Interviewer: How does a small protein grip a surface where charged side chains mix with exposed backbone and a few aromatic rings? That is the problem posed by this site on a SET domain-containing protein from Verrucomicrobiales.

The target, possibly one domain of that protein: MAETDRTDCFQVAKNEHGERATYSRFAFSSGEQIYKIRGEACSQRSRESIQVAPGQHVEDAYALYLNHSFTPNLRLDGRLFFAARDIEPGEELTFNYLETESRISAPFVCHETGRPVSSNECTPPEQ

The starting minibinder: QSYEERAEKIVKSLKPIEIYPSRKEFVKKHKGYVLYGNLPPFGMENGNLYQFYEDKDGNVVVVVTTPDGKAYVYKLTKEEIKLLQ

The predicted pose of the binder on its target:
């Protein structure tokens, strides 16, 4: 297994839409573990946190720039990001927020699909 | 002058060495390239995305992806890389 706490795998920069995005430096194979979210879990959600379990939210300096996609190339399981498909160098890294976030505090519209990303579409980890 | 403006100016003075229907096709053809860690990617207002790749021999190219998805490849000299760092 590759080292789970690698930060040299990512480059964060403004994309062509003026938004911050995270790009893969390297190729990864489907199923490969790419990154482990680090930091203390808090019960309070923030705009920069990622939900890793019911009632557990972590602010990670590198993962906070990962954008949402309905057709993502990453899958989040607990604190672990896996490649959901083969990833090539230069590809933007994304995951589906609605699979792990019980609530979307600041709803927005997905650039790719025009679909809203909102709490009405979330499946809470626990009701 | 910003890094993005300097890089765009250099690229505008060059001719592409290759053109691909997509960035994915560039990567497929050039499997030894990874993103160059010392020159971060950036997007310009016109929708062009600049990404710098390095091969194992230290050759650096910039791949400019235009809004239609085409990828234009430009080779950078060591002097040009230095001007950007």
């Amino acid at each position: 297994m590759a080292e789970t706490d690698r930060t040299d795998c990512f480059q964060v920069a403004k994309n062509e839409h003026g938004e911050r995005a995270t790009y893969s430096r390297f190729a990864f194979s489907s199923g490969e573990q790419i990154y482990k979210i680090r930091g203390e879990a808090c019960s309070q959600r923030s705009r920069e946190s990622i939900q890793v379990a019911p009632g557990q939210h972590v602010e990670d300096a590198y993962a906070l720039y990962l954008n949402h996609s309905f057709t993502p190339n990453l899958r989040l399981d607990g604190r672990l990001f896996f490649a959901a498909r083969d990833i090539e160098p230069g590809e933007e890294l994304t995951f589906n927020y609605l699979e792990t976030e019980s609530r979307i505090s600041a709803p927005f519209v997905c650039h790719e699909t025009g679909r809203p990303v909102s709490s009405n579409e979330c499946t809470p980890p626990e009701q | 002058q910003s890094y993005e403006e300097r890089a765009e100016k250099i690229v505008k003075s060059l001719k592409p060495i290759e053109i691909y229907p997509s960035r994915k096709e560039f990567v497929k053809k050039h499997k030894g390239y990874v993103l160059y860690g010392n020159l971060p990617p950036f997007g310009m207002e016109n929708g062009n995305l600049y990404q710098f790749y390095e091969d194992k021999d230290g050759n650096v190219v910039v791949v400019v992806t235009t809004p239609d998805g085409k990828a234009y490849v430009y080779k950078l000299t060591k002097e040009e890389i230095k001007l950007l760092q």

Designer: All structures and binding effects here are computed predictions, not experimental measurements. At the start, binder Arg23, Lys24, Gln51 and Tyr53 meet the target loop from Glu88 to Gly90. A binder loop carrying Leu35 and Pro41 lies across target Gln11, Ala13, Tyr23 and Arg25, while binder Gly43 pairs its backbone with target Lys14. Each mutant is compared with its parent, the best design so far.

Interviewer: What does R23Y+K24R do?

Designer: Predicted affinity decreases sharply. In the parent, both residues rest against target Glu88, and binder Arg23 forms a salt bridge with it while hydrogen-bonding to the target's Pro89 backbone. The mutant cannot be placed reliably. Tyrosine cannot supply that charge pair, which may contribute.

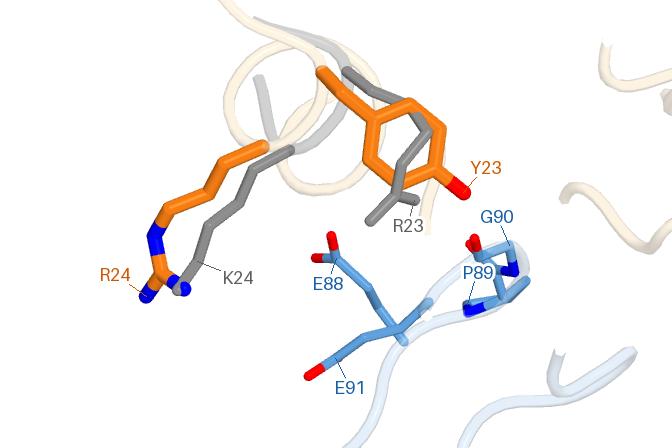
R23Y+K24R laid onto the parent's pose near target Glu88 to Glu91, with old side chains gray, new ones orange and target residues blue. In every panel, a dashed line is a polar contact in that particular model; the description keeps to bonds found in a majority of the models.

Interviewer: And L35A+P41A+Y53I?

Designer: There is a large decrease in predicted affinity, with no dependable binding arrangement. Originally, Leu35 touches target Gln11, Arg25 and Gly90, Pro41 covers target Gln11, Ala13 and Tyr23, and Tyr53 hydrogen-bonds to the target's Pro89 backbone. The alanines offer less surface and isoleucine has no hydroxyl, so any of these swaps could matter.

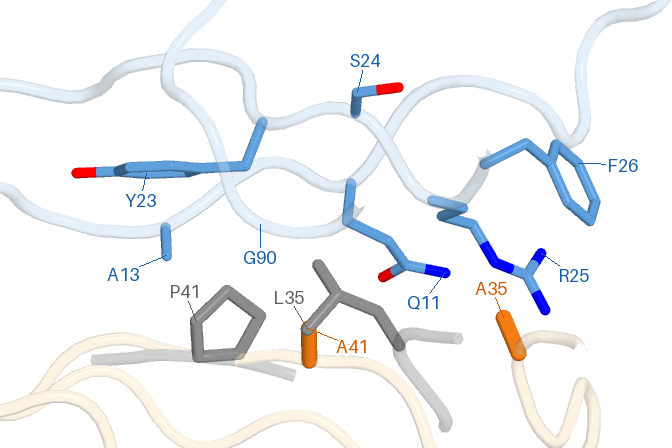
L35A+P41A near target Gln11, Ala13, Tyr23, Arg25 and Gly90.

Interviewer: What about R23K+L35M+Q51E?

Designer: Predicted affinity decreases greatly, and the mutant's position is uncertain. Binder Gln51 normally hydrogen-bonds to the target's Gly90 backbone. Charged glutamate has a similar shape but no hydrogen to donate, a possible cost that cannot be separated from the other swaps.

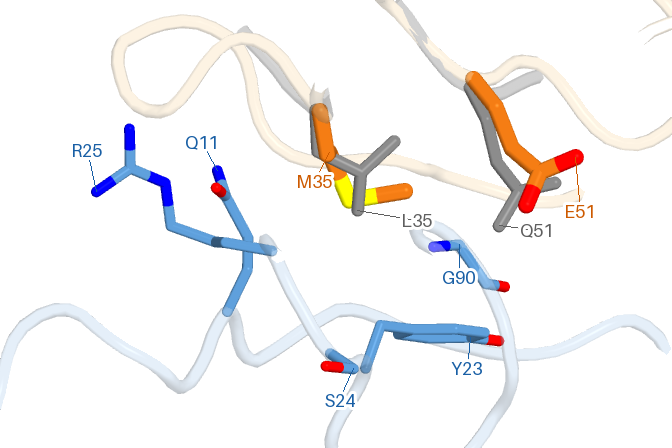
L35M+Q51E beside target Gln11, Tyr23, Arg25 and Gly90.

Interviewer: How does L35H+G43L fare?

Designer: Again predicted affinity decreases steeply, and no trustworthy complex emerges. Histidine puts a polar ring where leucine supplied nonpolar packing. At binder position 43, a side chain may hinder the close backbone approach to target Lys14.

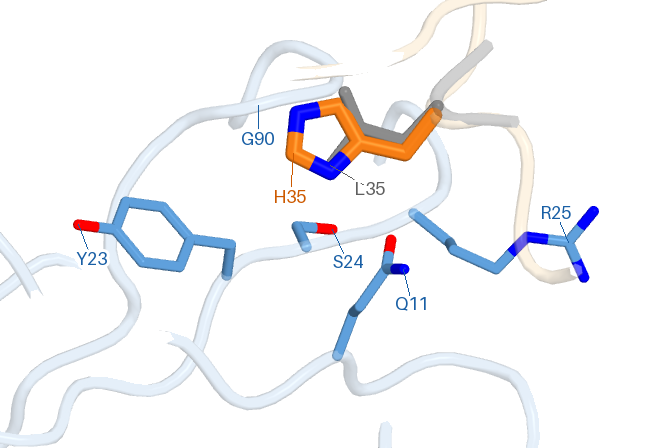
L35H among target Gln11, Tyr23, Arg25 and Gly90.

Interviewer: What happens with G37Q+F42V?

Designer: Predicted affinity increases greatly, and this mutant becomes the parent. Binder Gly37 only grazes the target, whereas Gln37 lies against target Arg25 and hydrogen-bonds through its own backbone to target Gln11. Position 42 just brushes target Lys14 either way. The new contacts suggest a better-seated loop, though neither swap is tested alone.

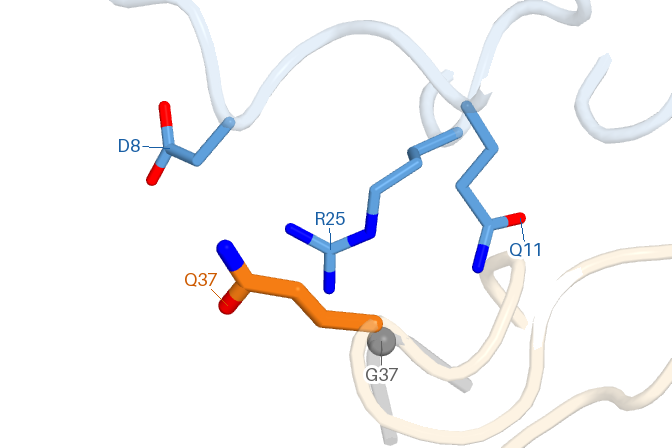
G37Q near target Asp8, Gln11 and Arg25.

Interviewer: And Y33V+Y36S+V61F?

Designer: Predicted affinity increases, so these swaps carry forward too. The contacts do not explain why. Binder Ser36 keeps the backbone hydrogen bond to target Gln11, position 33 still skims target Pro89, and position 61 has no lasting contact. Binder Leu35 even loses its packing against target Gln11.

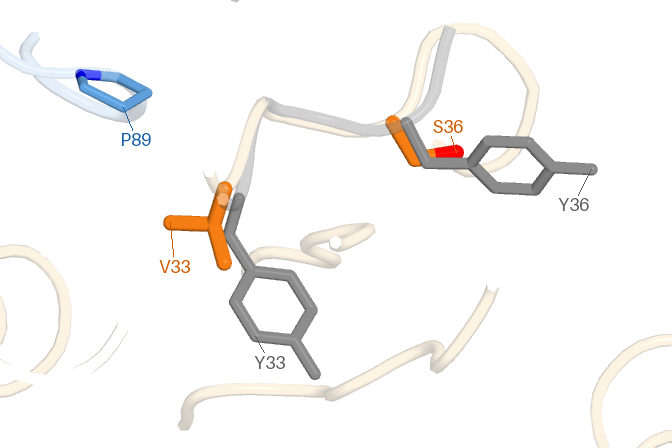
Y36S+Y33V with target Pro89.

Interviewer: What comes of H30N+T77S+L83A?

Designer: Predicted affinity is essentially unchanged, and the parent stays. None of these positions steadily touches the target before or after.

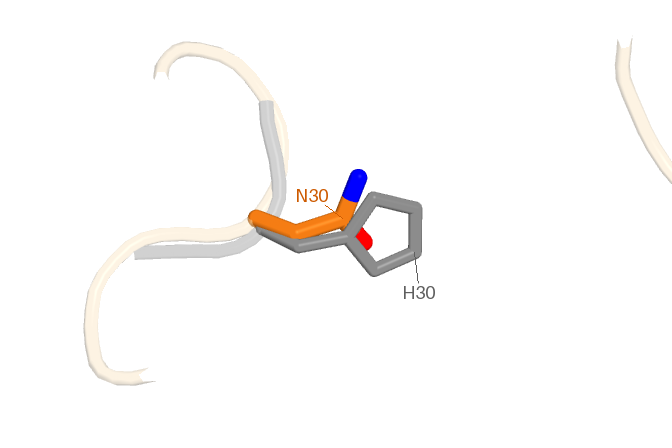
H30N, with no target residue close enough to draw.

Interviewer: And H30N+E80I+L83A?

Designer: Predicted affinity holds about level, so the swaps are dropped. Binder position 80 loses a charge, but like the other two it makes no sustained contact in either form.

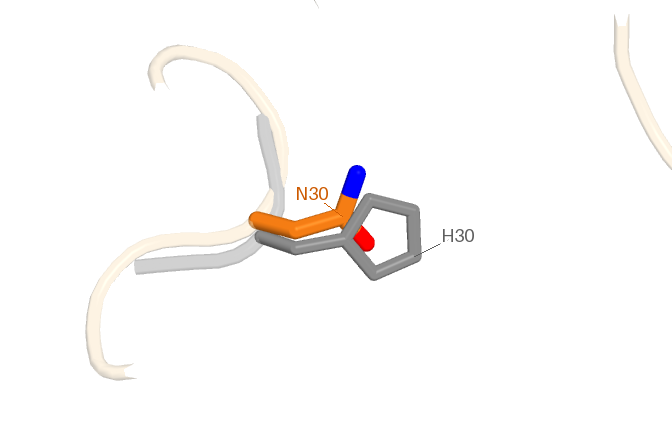
The H30N swap, with no target residue in drawing range.

Interviewer: What about R23N+K24Y+P41K?

Designer: Predicted affinity decreases sharply, and the binder finds no reliable placement. The swaps remove both positive charges beside target Glu88 and put a flexible, charged chain where proline's compact ring meets target Ala13 and Tyr23. Both patches may suffer.

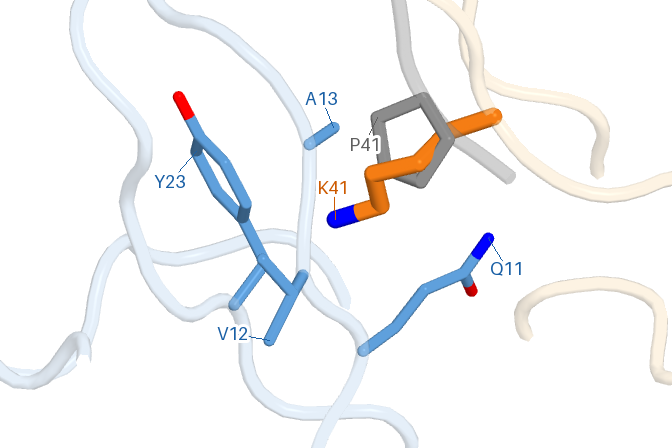
P41K near target Gln11, Val12, Ala13 and Tyr23.

Interviewer: How does R23F+Q51M compare?

Designer: It brings a large decrease in predicted affinity. Binder Phe23 still touches target Glu88, and Met51 touches target Gly90, but the salt bridge and both positions' hydrogen bonds to the target backbone disappear. Binder Val27 also leaves target Pro89, while Leu35 regains target Gln11. Nonpolar contact seems a poor substitute for polar pairing at this loop.

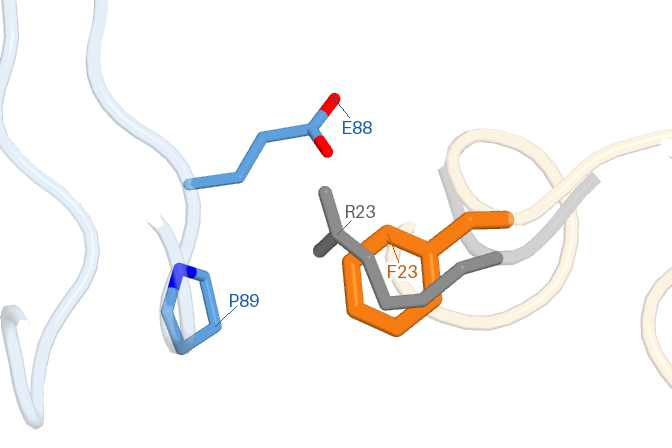
R23F by target Glu88 and Pro89, with the parent laid onto the mutant's pose.

Interviewer: And L35F+N48Y+Q51Y?

Designer: Predicted affinity decreases greatly. Binder Phe35 keeps its backbone bonds and reaches target Gln11 and Tyr23, and binder Arg23 gains a hydrogen bond to target Gly90. But Tyr51 loses its hold on that glycine, Leu49 leaves target Tyr23, and Gly43 unpairs from target Lys14. Binder Tyr48 makes no stable contact. The larger rings may displace their neighbours.

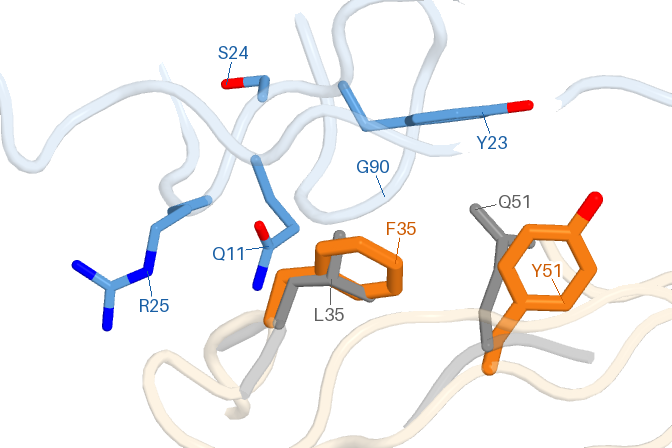
L35F+Q51Y near target Gln11, Tyr23, Arg25 and Gly90.

Interviewer: What does L35I+G43F+M44L give?

Designer: A steep decrease in predicted affinity. Binder Ile35 adds contact with target Gln11 and Pro89, but Phe43 trades the backbone bond to target Lys14 for packing against target Asn15 and Glu16. Binder Gln37 loses its hydrogen bond, Pro41 slips off target Gln11 and Tyr23, and Leu44 sits clear. Bulk at position 43 may shift this whole stretch.

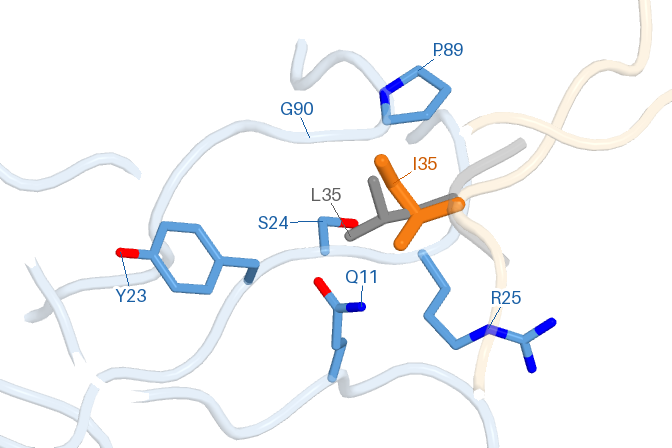
L35I beside target Gln11, Arg25, Pro89 and Gly90.

Interviewer: And E5D+Y74K?

Designer: Predicted affinity barely moves, and the parent is kept. Neither the helix position nor the strand position engages the target, with either side chain.

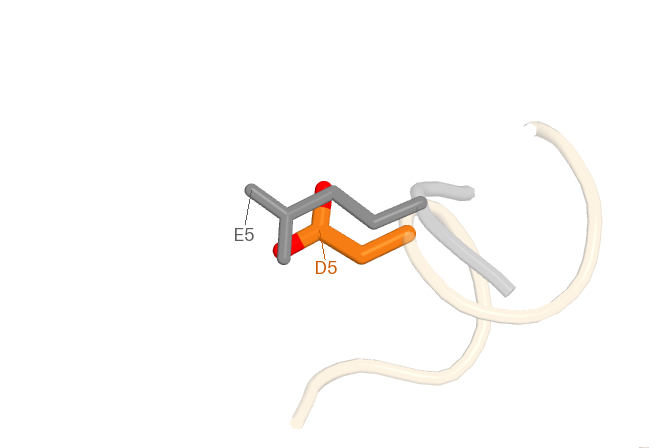
E5D, with no target residue near enough to show.

Interviewer: What about R23P+L39H+P40H?

Designer: Predicted affinity decreases. Binder Pro23 loses all of arginine's contacts, and proline generally suits helices poorly. The histidines only brush the target around its Gln11. Binder Val27 gains contact with target Glu88, but it is unclear why the loss is milder than in the other mutants at position 23.

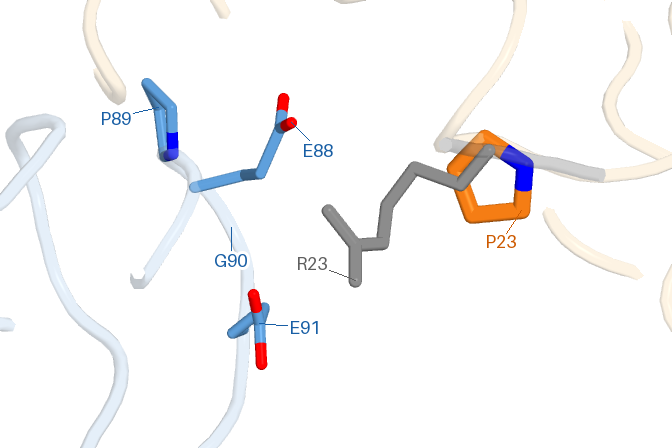
R23P near target Glu88, Pro89, Gly90 and Glu91.

Interviewer: How does S36N+Q37N+G47A turn out?

Designer: Predicted affinity decreases sharply, leaving no credible bound structure. In the parent, the backbones of Ser36 and Gln37 bond to target Gln11, while Gly47 scarcely meets target Glu16. The shorter Asn37 might reach target Arg25 less well, or the swaps might alter the backbone's shape.

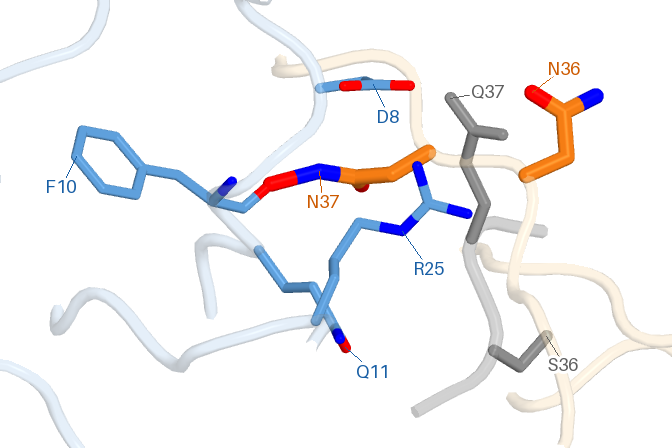
Q37N+S36N near target Asp8, Phe10, Gln11 and Arg25.

Interviewer: And N38K+T77S?

Designer: There is no appreciable change in predicted affinity, so the parent stands. Binder position 38 only grazes target Gln11 with either residue, and position 77 stays out of the interface.

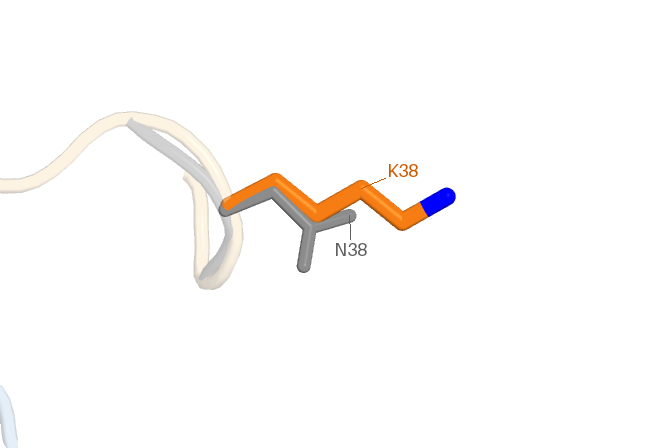
N38K, with no target residue close enough to appear.

Interviewer: What does Q37E+V42F+E45L do?

Designer: Predicted affinity decreases greatly. Binder Glu37 gains a salt bridge with target Arg25, but sits near the negative target Asp8 and loses the backbone bond to target Gln11. The restored Phe42 makes only glancing contact, and Leu45 has no steady partner. Backbone pairing with target Lys14 shifts from binder Gly43 to Met44, and Pro41 leaves target Ala13 and Tyr23. Repulsion, that shift, or both may outweigh the new bridge.

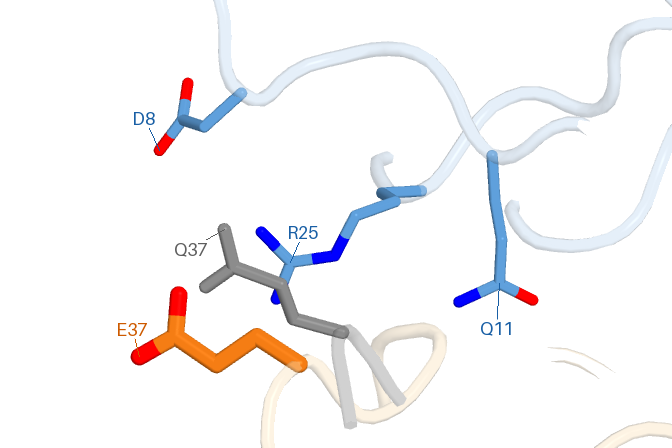
Q37E with target Asp8, Gln11 and Arg25.

Interviewer: And K9E+G43E+N59K?

Designer: Predicted affinity decreases. Binder Glu43 forms a salt bridge with target Arg20 and a side-chain hydrogen bond to the target's Lys14 backbone, while binder Arg23 picks up target Glu91. However, glycine's backbone pairing is gone, and binder Pro41 loses target Tyr23. Positions 9 and 59 remain outside the interface. The added contacts apparently do not repay the losses.

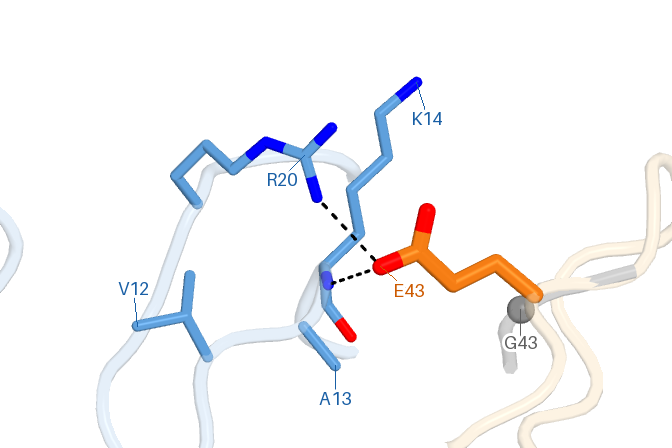
G43E near target Ala13, Lys14 and Arg20, with the parent laid onto the mutant's pose.

Interviewer: Which design comes out best overall?

Designer: The one carrying G37Q+F42V and Y33V+Y36S+V61F. Its predicted affinity is far above the start's, and its interface is modelled with confidence.

Its sequence: QSYEERAEKIVKSLKPIEIYPSRKEFVKKHKGVVLSQNLPPVGMENGNLYQFYEDKDGNVFVVVTTPDGKAYVYKLTKEEIKLLQ

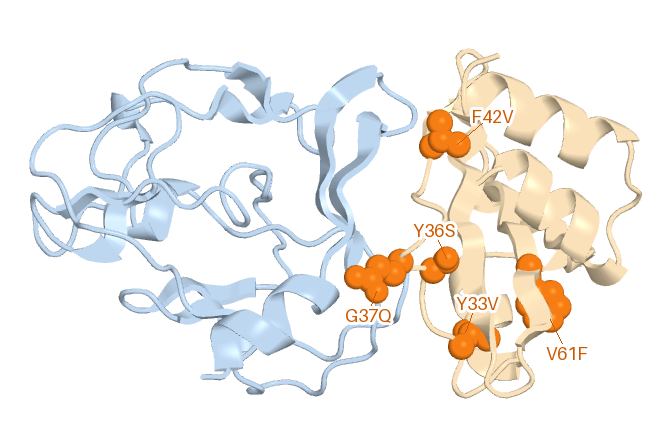
The final complex, with the target pale blue, the binder pale orange and side chains that differ from the start as orange spheres.

Interviewer: So what does this target want from a binder?

Designer: Every mutant combines swaps, so single-position preferences are inferences. At the target's Glu88 to Gly90 loop, the predictions favor arginine at binder position 23 for the salt bridge, with hydrogen-bond donors such as Gln51 and Tyr53 facing the exposed backbone. Nearby, they favor moderate nonpolar side chains: Leu35 against target Arg25 and Gly90, Val34 on target Phe26, and Pro41 and Leu49 on target Tyr23.

They also favor keeping the binder's backbone bonds, from position 35 to target Arg25, from 36 and 37 to target Gln11, and from 43 to target Lys14. That points to neutral glutamine at 37, accompanied by valine at 42, and glycine at 43. They argue against removing the donors at 23 and 51, adding bulk at 43, or placing an acid near target Asp8. An extra salt bridge or larger ring is not predicted to help when existing backbone bonds and packing are lost along with it.